Side-chain preferences of a minibinder against a Halogeometricum DUF5830 protein

The starting design is a helical minibinder of 92 residues that rests against a largely helical face of its target, a DUF5830 family protein from Halogeometricum. All structures and binding outcomes described here are computed, and none has been measured.

Target sequence: MDRTERVELGVDLLAHVEADDLSVAEAVDRIETVTTNPTLTREILDAAELRGVIEREGGRILTRRGGTFVRFDSQVVRREGEFTCRRCGAGLSTGHFVRFESGELGPFGSSCIEKVLGRS

Starting binder sequence: GEEEEEEEVAAVEAGLSPADKRTFRYIYRMIREAVANGDEEALYIVLRYLKRNPKYLKYFRRGARILREIEGKSDREIRRILREVIRRARRQ

Backbone model:
């Protein structure tokens, strides 16, 4: 996955986070499932802000989210195999992948995909 | 001052591979820019990277101290600490 594709995937992730706002730490926790590169992390945040997906305000990252939640029955694909969760690093026999327009994000365990998307 | 800082950076770089030199310079530049711009977000992102990459963290003693100070703190407290770090660094 090239740099442009990672930036688009990160912006799509932020566009579908269900929480109303995030601290920088909470936003970075989610972006780390896409990339741990600090330059790309900044590019994702900048691109998301430029496109109106987020707003930076006083150390908070306000999401524009709420209207385009992930539909788990059609946008989440489960695959059997041997995976390592991108959020927590745990071994998985079932990987959950979320489909965005820019590509797939995963694998995750079932609880981790909910946390990344802000469902709990 | 600046001359002493340049000597320290040169000494660290002398002990690094070419790839590690580029990464070290990049981290160093990101920190300096974050401080100059008053950018707590950028500083946090770099510190987070250093925490994950201890081979570079050992060359940023102030970074290691800051990471210990913010450990276990709330997001509000972390922001306050980083603002103070930036404020002090700008006065020097």
């Amino acid at each position: 996955m090239d740099r442009t594709e990672r930036v688009e995937l990160g912006v799509d992730l932020l566009a579908h986070v269900e929480a109303d706002d995030l601290s920088v730490a909470e936003a970075v926790d989610r972006i780390e499932t896409v990339t741990t590169n600090p330059t790309l992390t900044r590019e994702i945040l900048d691109a998301a802000e430029l496109r109106g997906v987020i707003e930076r305000e006083g150390g908070r990252i306000l999401t524009r989210r709420g209207g385009t939640f992930v539909r788990f029955d059609s946008q989440v694909v489960r695959r059997e195999g041997e995976f390592t969760c991108r959020r927590c690093g745990a071994g998985l026999s079932t990987g959950h992948f979320v489909r965005f327009e820019s590509g797939e994000l995963g694998p995750f365990g079932s609880s981790c995909i909910e946390k990344v998307l802000g469902r709990s | 001052g600046e001359e002493e800082e340049e000597e320290e950076v040169a000494a660290v770089e002398a002990g690094l591979s070419p790839a590690d030199k580029r990464t070290f310079r990049y981290i160093y530049r990101m920190i300096r820019e974050a401080v100059a711009n008053g950018d707590e977000e950028a500083l946090y992102i770099v510190l987070r990277y250093l925490k994950r990459n201890p081979k570079y963290l050992k060359y940023f003693r102030r970074g290691a101290r800051i990471l210990r100070e913010i450990e276990g703190k709330s997001d509000r407290e972390i922001r306050r600490i980083l603002r103070e770090v930036i404020r002090r660094a700008r006065r020097q």

Binder helix 3 runs through the middle of the site. Its Y44, I45 and Y49 cover target V24, A25, P38 and T41, while E41 pairs with target R42 and R56, and R48 and R52 face the target's acidic patch at D29 and E32. Helix 2 lies beside target P38 and T39, and helix 6 reaches target S23 and the loop at G58 and G59. Each round makes substitutions in the incumbent, the best binder so far, and is judged against it.

Round 1 makes E41K/A42N, changing the glutamate that pairs with target R42 and R56 and the alanine that rests on R42. The variant ranks far worse. It has no reliable placement on the target. A lysine facing arginines is plausibly repelled, though its effect cannot be separated from that of the asparagine.

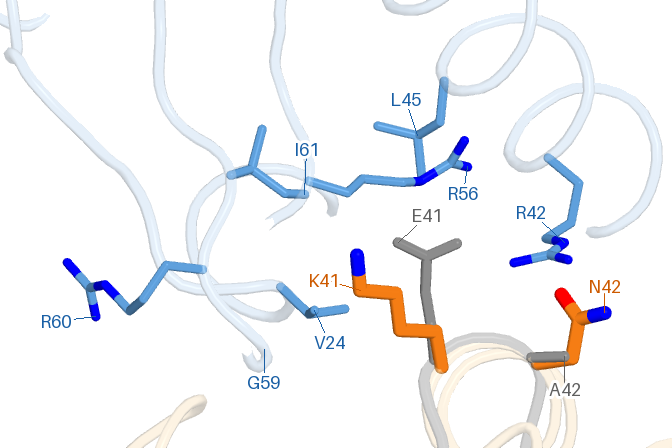
E41K/A42N laid onto the earlier pose near target V24, R42 and R56, with old side chains in gray, new ones in orange and target residues in blue. The close-ups each come from a single predicted structure, whose polar contacts are dashed; the description keeps to bonds found in a majority of the models.

Round 2 tries A42V/D75S, where the alanine touches target R42 and the aspartate hydrogen-bonds to target S23, close to the like-charged E26. The result is a large predicted loss. The bound arrangement is uncertain, and either the added bulk or the removal of the aspartate could be responsible.

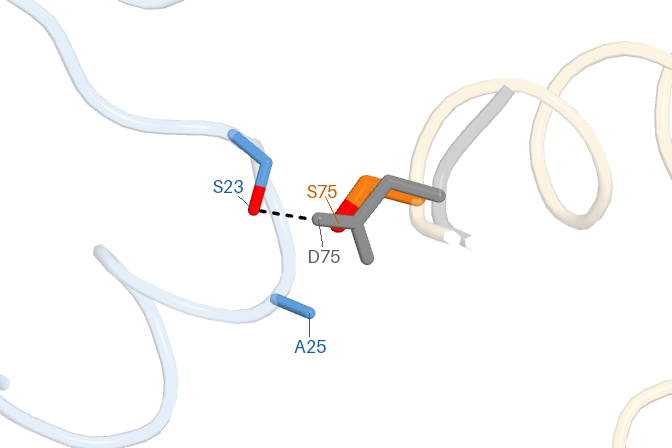
D75S beside target S23 and A25.

Round 3 makes A42T alone, again at the alanine against target R42. Predicted affinity rises, and the variant becomes the incumbent. Threonine keeps that contact, while binder D39 and E41 lose their salt bridges to the arginine and I45 loses touch with it. A small polar group may suit this spot, but the contacts do not explain the gain.

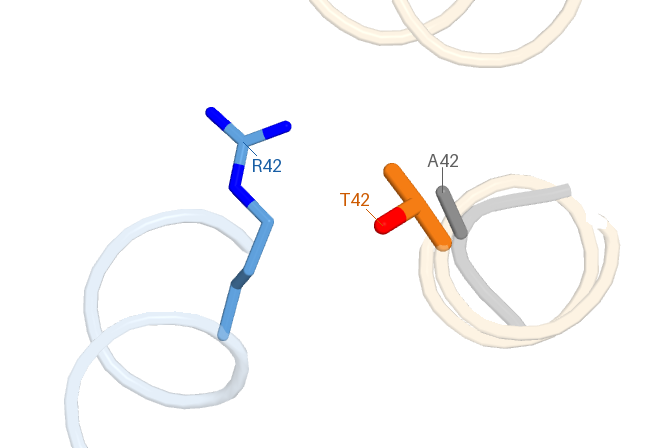
A42T beside target R42.

In round 4, M30L replaces a helix 2 methionine lying across target P38, T39 and R42. Predicted binding is far weaker. Leucine retains P38 and R42 but not T39, and a hydrogen bond gained between binder R79 and the backbone of target G58 does not compensate. The longer, unbranched methionine probably follows this surface better.

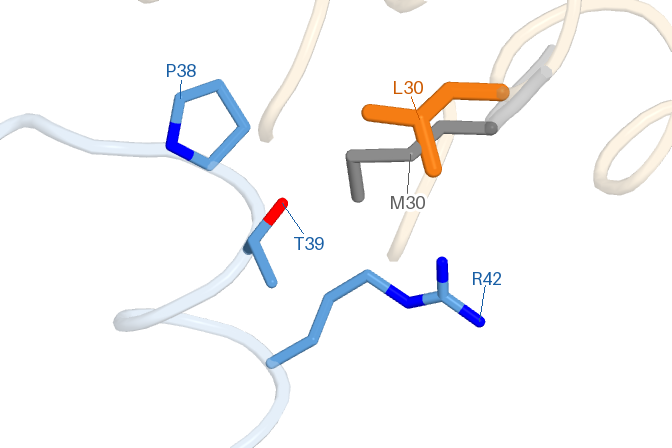
M30L with target P38, T39 and R42.

Round 5 introduces R48E at an arginine that leans on target V28 and forms salt bridges with D29 and E32. This variant is expected to be a much weaker binder. No dependable complex emerges, which is consistent with placing a negative charge against an acidic patch.

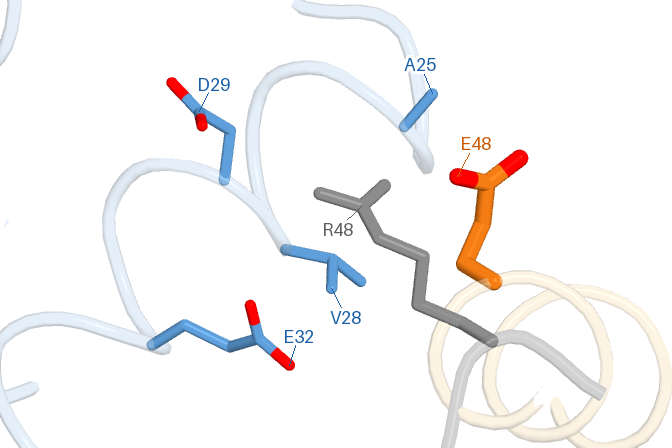
R48E with target A25, V28, D29 and E32.

Round 6 tests Y49F, removing the hydroxyl from a ring that sits on target P38. The design ranks better, and F49 is carried forward with T42. The ring still covers the proline, which binder Y26 now touches as well. Aromatic rings pack well against proline, and the less polar one may settle more readily here.

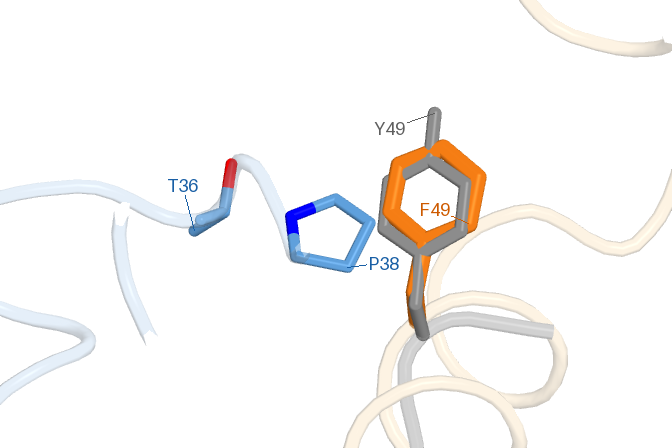
Y49F near target T36 and P38.

Round 7 combines R52K/D75E. The arginine both packs and pairs with target E32, and the aspartate hydrogen-bonds to target S23. Predicted affinity falls. Lysine keeps the salt bridge without the packing, while glutamate still touches S23 but gives up the hydrogen bond and pairs with target R60. Both charges are conserved, so side-chain shape probably matters at one position or both.

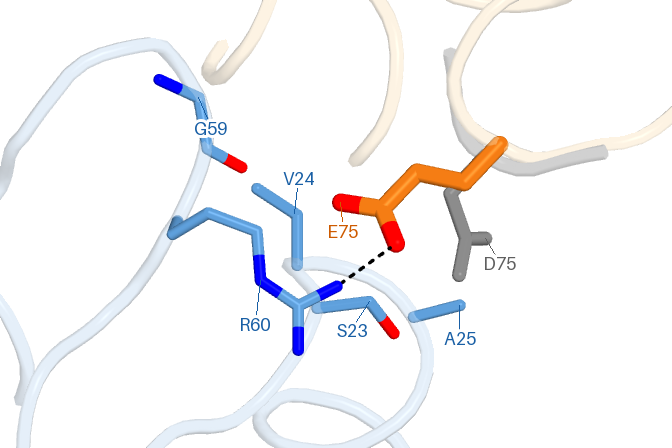
D75E among target S23, V24, A25, G59 and R60.

Round 8 makes E41I at the glutamate that touches target V24 and forms a salt bridge with R56. A large predicted loss follows. Isoleucine contacts both residues but cannot pair with the charge. Elsewhere, binder Y26 leaves target P38, binder T42 leaves target R42, and the hydrogen bond from binder D75 moves from target S23 to the backbone of V24. The lost ion pair and this wider shift may both contribute.

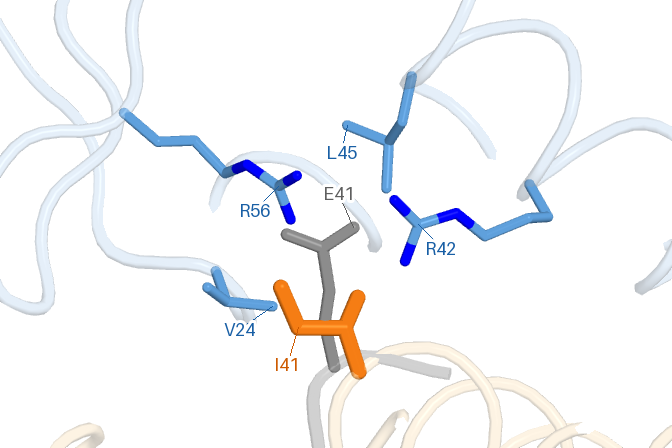
E41I with target V24, R42, L45 and R56.

Round 9 applies M30L to the incumbent carrying F49, in which the methionine lies on target P38 and T39. It ranks far worse here too. Leucine only grazes P38 and R42, and although binder Y26 and R79 gain hydrogen bonds, Y26, E41 and R48 all lose packing. The repeat supports the inference that methionine's reach matters.

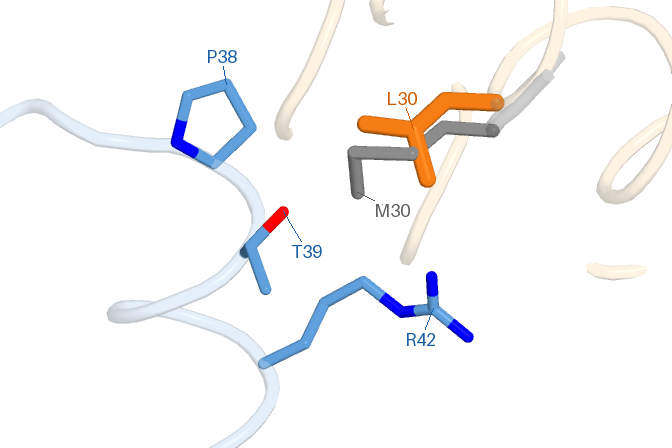
M30L in the F49 background, beside target P38, T39 and R42.

Round 10 tries E33F/R48Y, where the glutamate pairs with target R42 and the arginine with target D29 and E32. Predicted affinity falls sharply. The binder cannot be placed with confidence. Each substitution removes a complementary charge, so either could account for the result.

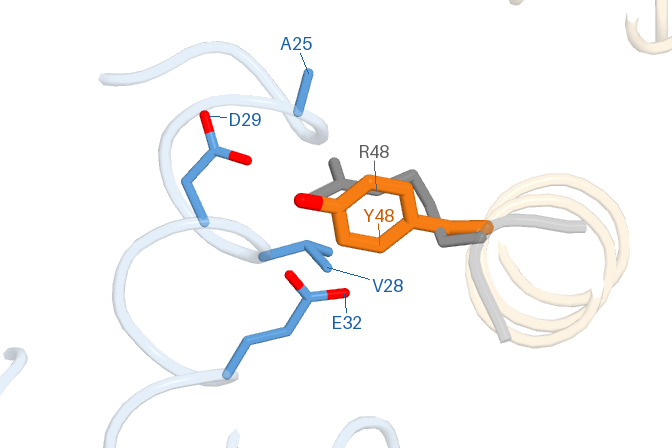
R48Y laid onto the earlier pose, near target V28, D29 and E32.

Round 11 makes E41I/R79M. The glutamate meets target V24 and R56, and the arginine lies along target G58 and G59. The pair brings a predicted gain and joins T42 and F49 in the incumbent. I41 touches V24 and R56, M79 touches V24 and G59, and binder I45 regains target R42. Since E41I alone ranks far worse on the same background, M79 makes the difference when I41 is present, perhaps by completing a nonpolar cluster around target V24. R79M is not tested alone, so whether I41 helps is unknown.

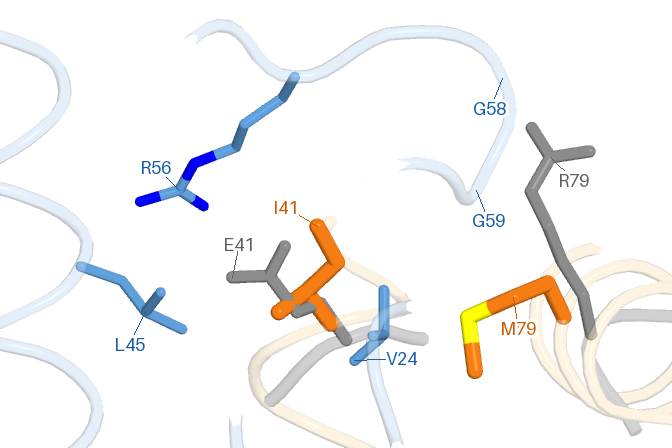
E41I/R79M with target V24, L45, R56, G58 and G59.

In round 12, V35I enlarges a helix 2 residue that has no persistent contact with the target. Predicted binding is essentially unchanged, and the incumbent stays. Isoleucine also remains clear of the target, which probably explains the indifference.

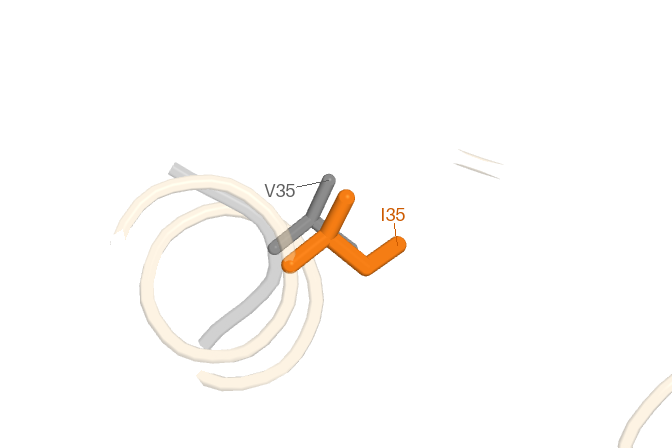
V35I, with no target residue near enough to be drawn.

Round 13 introduces Y44M at a tyrosine spanning target V24, A25 and V28. A much weaker binder is expected. Methionine holds V24 and A25 but misses V28, suggesting that this nonpolar patch needs the breadth of a ring.

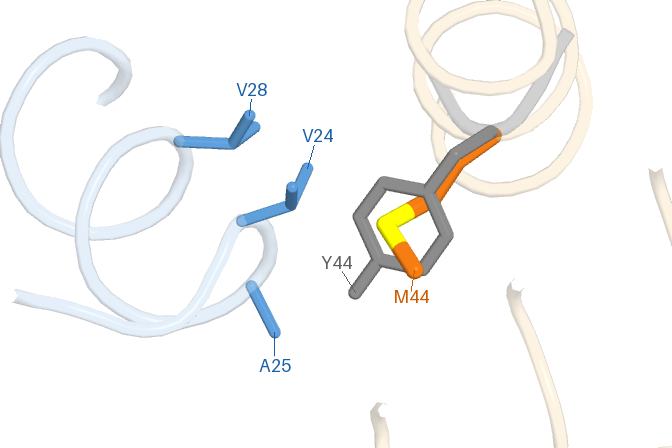
Y44M against target V24, A25 and V28.

Round 14 tests M79I at the methionine between target V24 and G59. The predicted loss is large. Isoleucine merely brushes V24 and no longer meets G59, while binder Y26 slips off target P38. Being nonpolar appears insufficient here without the length to reach the target.

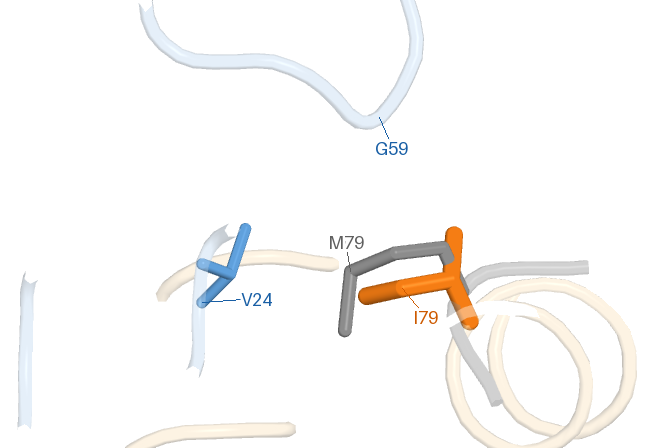
M79I near target V24 and G59.

Round 15 makes D75M at the aspartate that hydrogen-bonds to target S23 and sits near target E26. The variant ranks far worse. The like-charge pairing disappears, but methionine finds no lasting contact, and binder I45 and M79 lose target R42 and V24, respectively. The hydrogen bond seems to be worth more than the repulsion costs, possibly because it holds helix 6 in place.

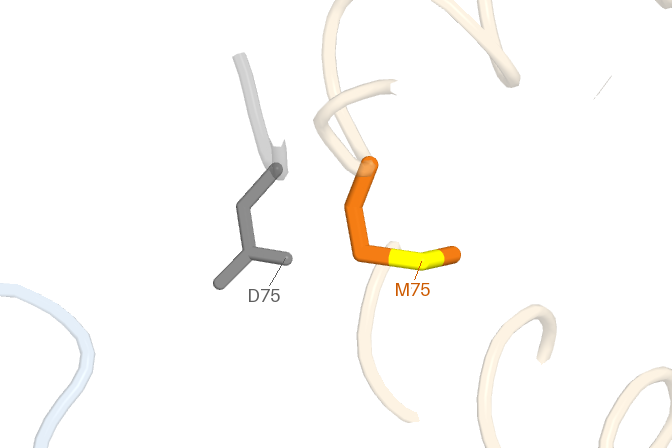
D75M with the old binder laid onto the new pose and no target residue near enough to be drawn.

Round 16 combines Y26Q/V35I, changing a tyrosine that rests on target P38 and T39 and a valine outside the interface. The ranking is about level, and neither substitution is kept. Neither new residue engages the target consistently, which suggests that the tyrosine's contacts contribute little.

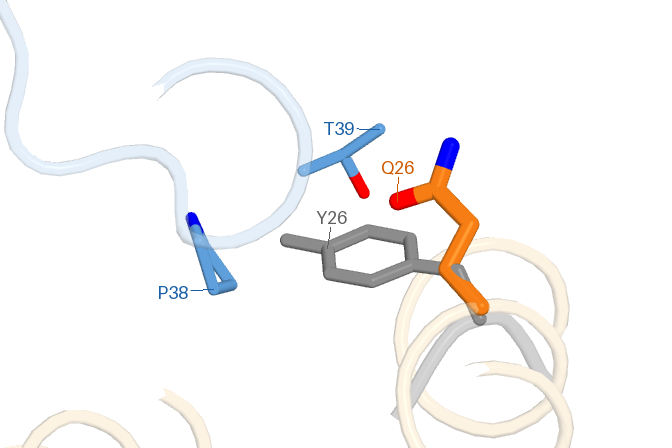
Y26Q near target P38 and T39.

Round 17 tries T42E at the threonine lying against target R42. Predicted binding is much weaker. Glutamate does form a salt bridge with the arginine, and binder D39 gains one with target R56, but binder M30 loses its contact with R42. The longer side chain may disturb local packing, though the contacts do not account for so large a loss.

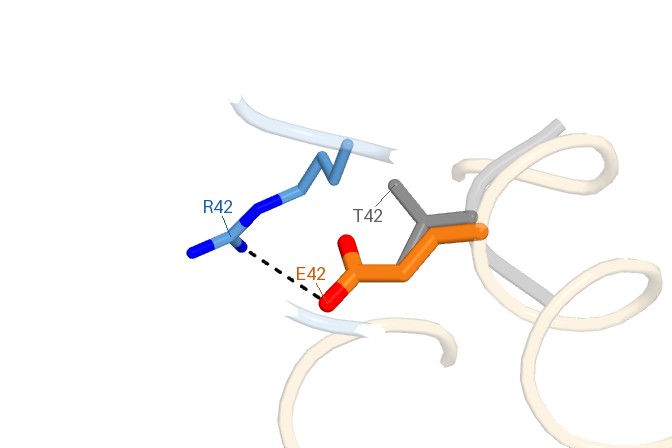
T42E beside target R42.

The best design overall is the incumbent from round 11, which carries E41I/A42T/Y49F/R79M. It ranks far better than the starting design, and its interface is predicted with confidence.

Final binder sequence: GEEEEEEEVAAVEAGLSPADKRTFRYIYRMIREAVANGDEITLYIVLRFLKRNPKYLKYFRRGARILREIEGKSDREIMRILREVIRRARRQ

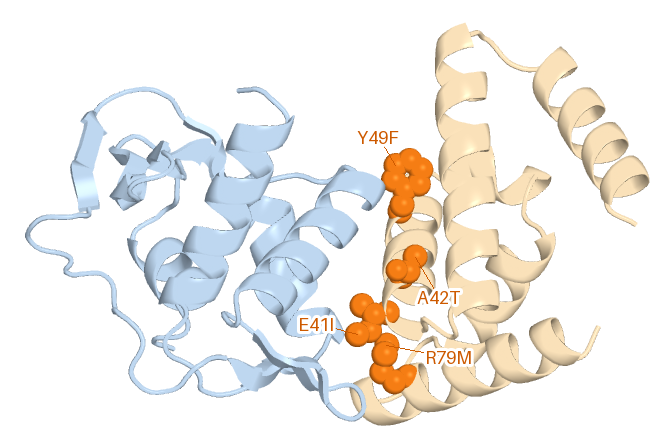
The final complex, with the target in pale blue, the binder in pale orange and the side chains of E41I/A42T/Y49F/R79M as orange spheres.

The predictions favor a binder that covers the target's nonpolar patches and matches the charges beside them. Around target V24, A25 and V28, they favor a broad aromatic ring at binder position 44 and a long, flexible methionine at 79, with isoleucine at 41 supported only in company with that methionine. Around target P38, they favor methionine at binder position 30 and phenylalanine at 49, alongside I45, which is never varied. The acidic patch at target D29 and E32 appears to call for arginine at binder position 48, with less direct evidence for arginine at 52. Facing target R42, threonine is the best residue tried at binder position 42, and binder E33 supplies the countercharge. Binder position 75 is best served by an aspartate that hydrogen-bonds to target S23, whereas 26 and 35 tolerate the changes tried.

The predictions argue against shorter, branched replacements for the binder's methionines at 30 and 79, removal of the ring at 44, negative charge at 42 or 48, and methionine at 75. They also caution against judging a substitution by its salt bridges: on this surface, variants that add them can rank worse, while variants that give them up can rank better.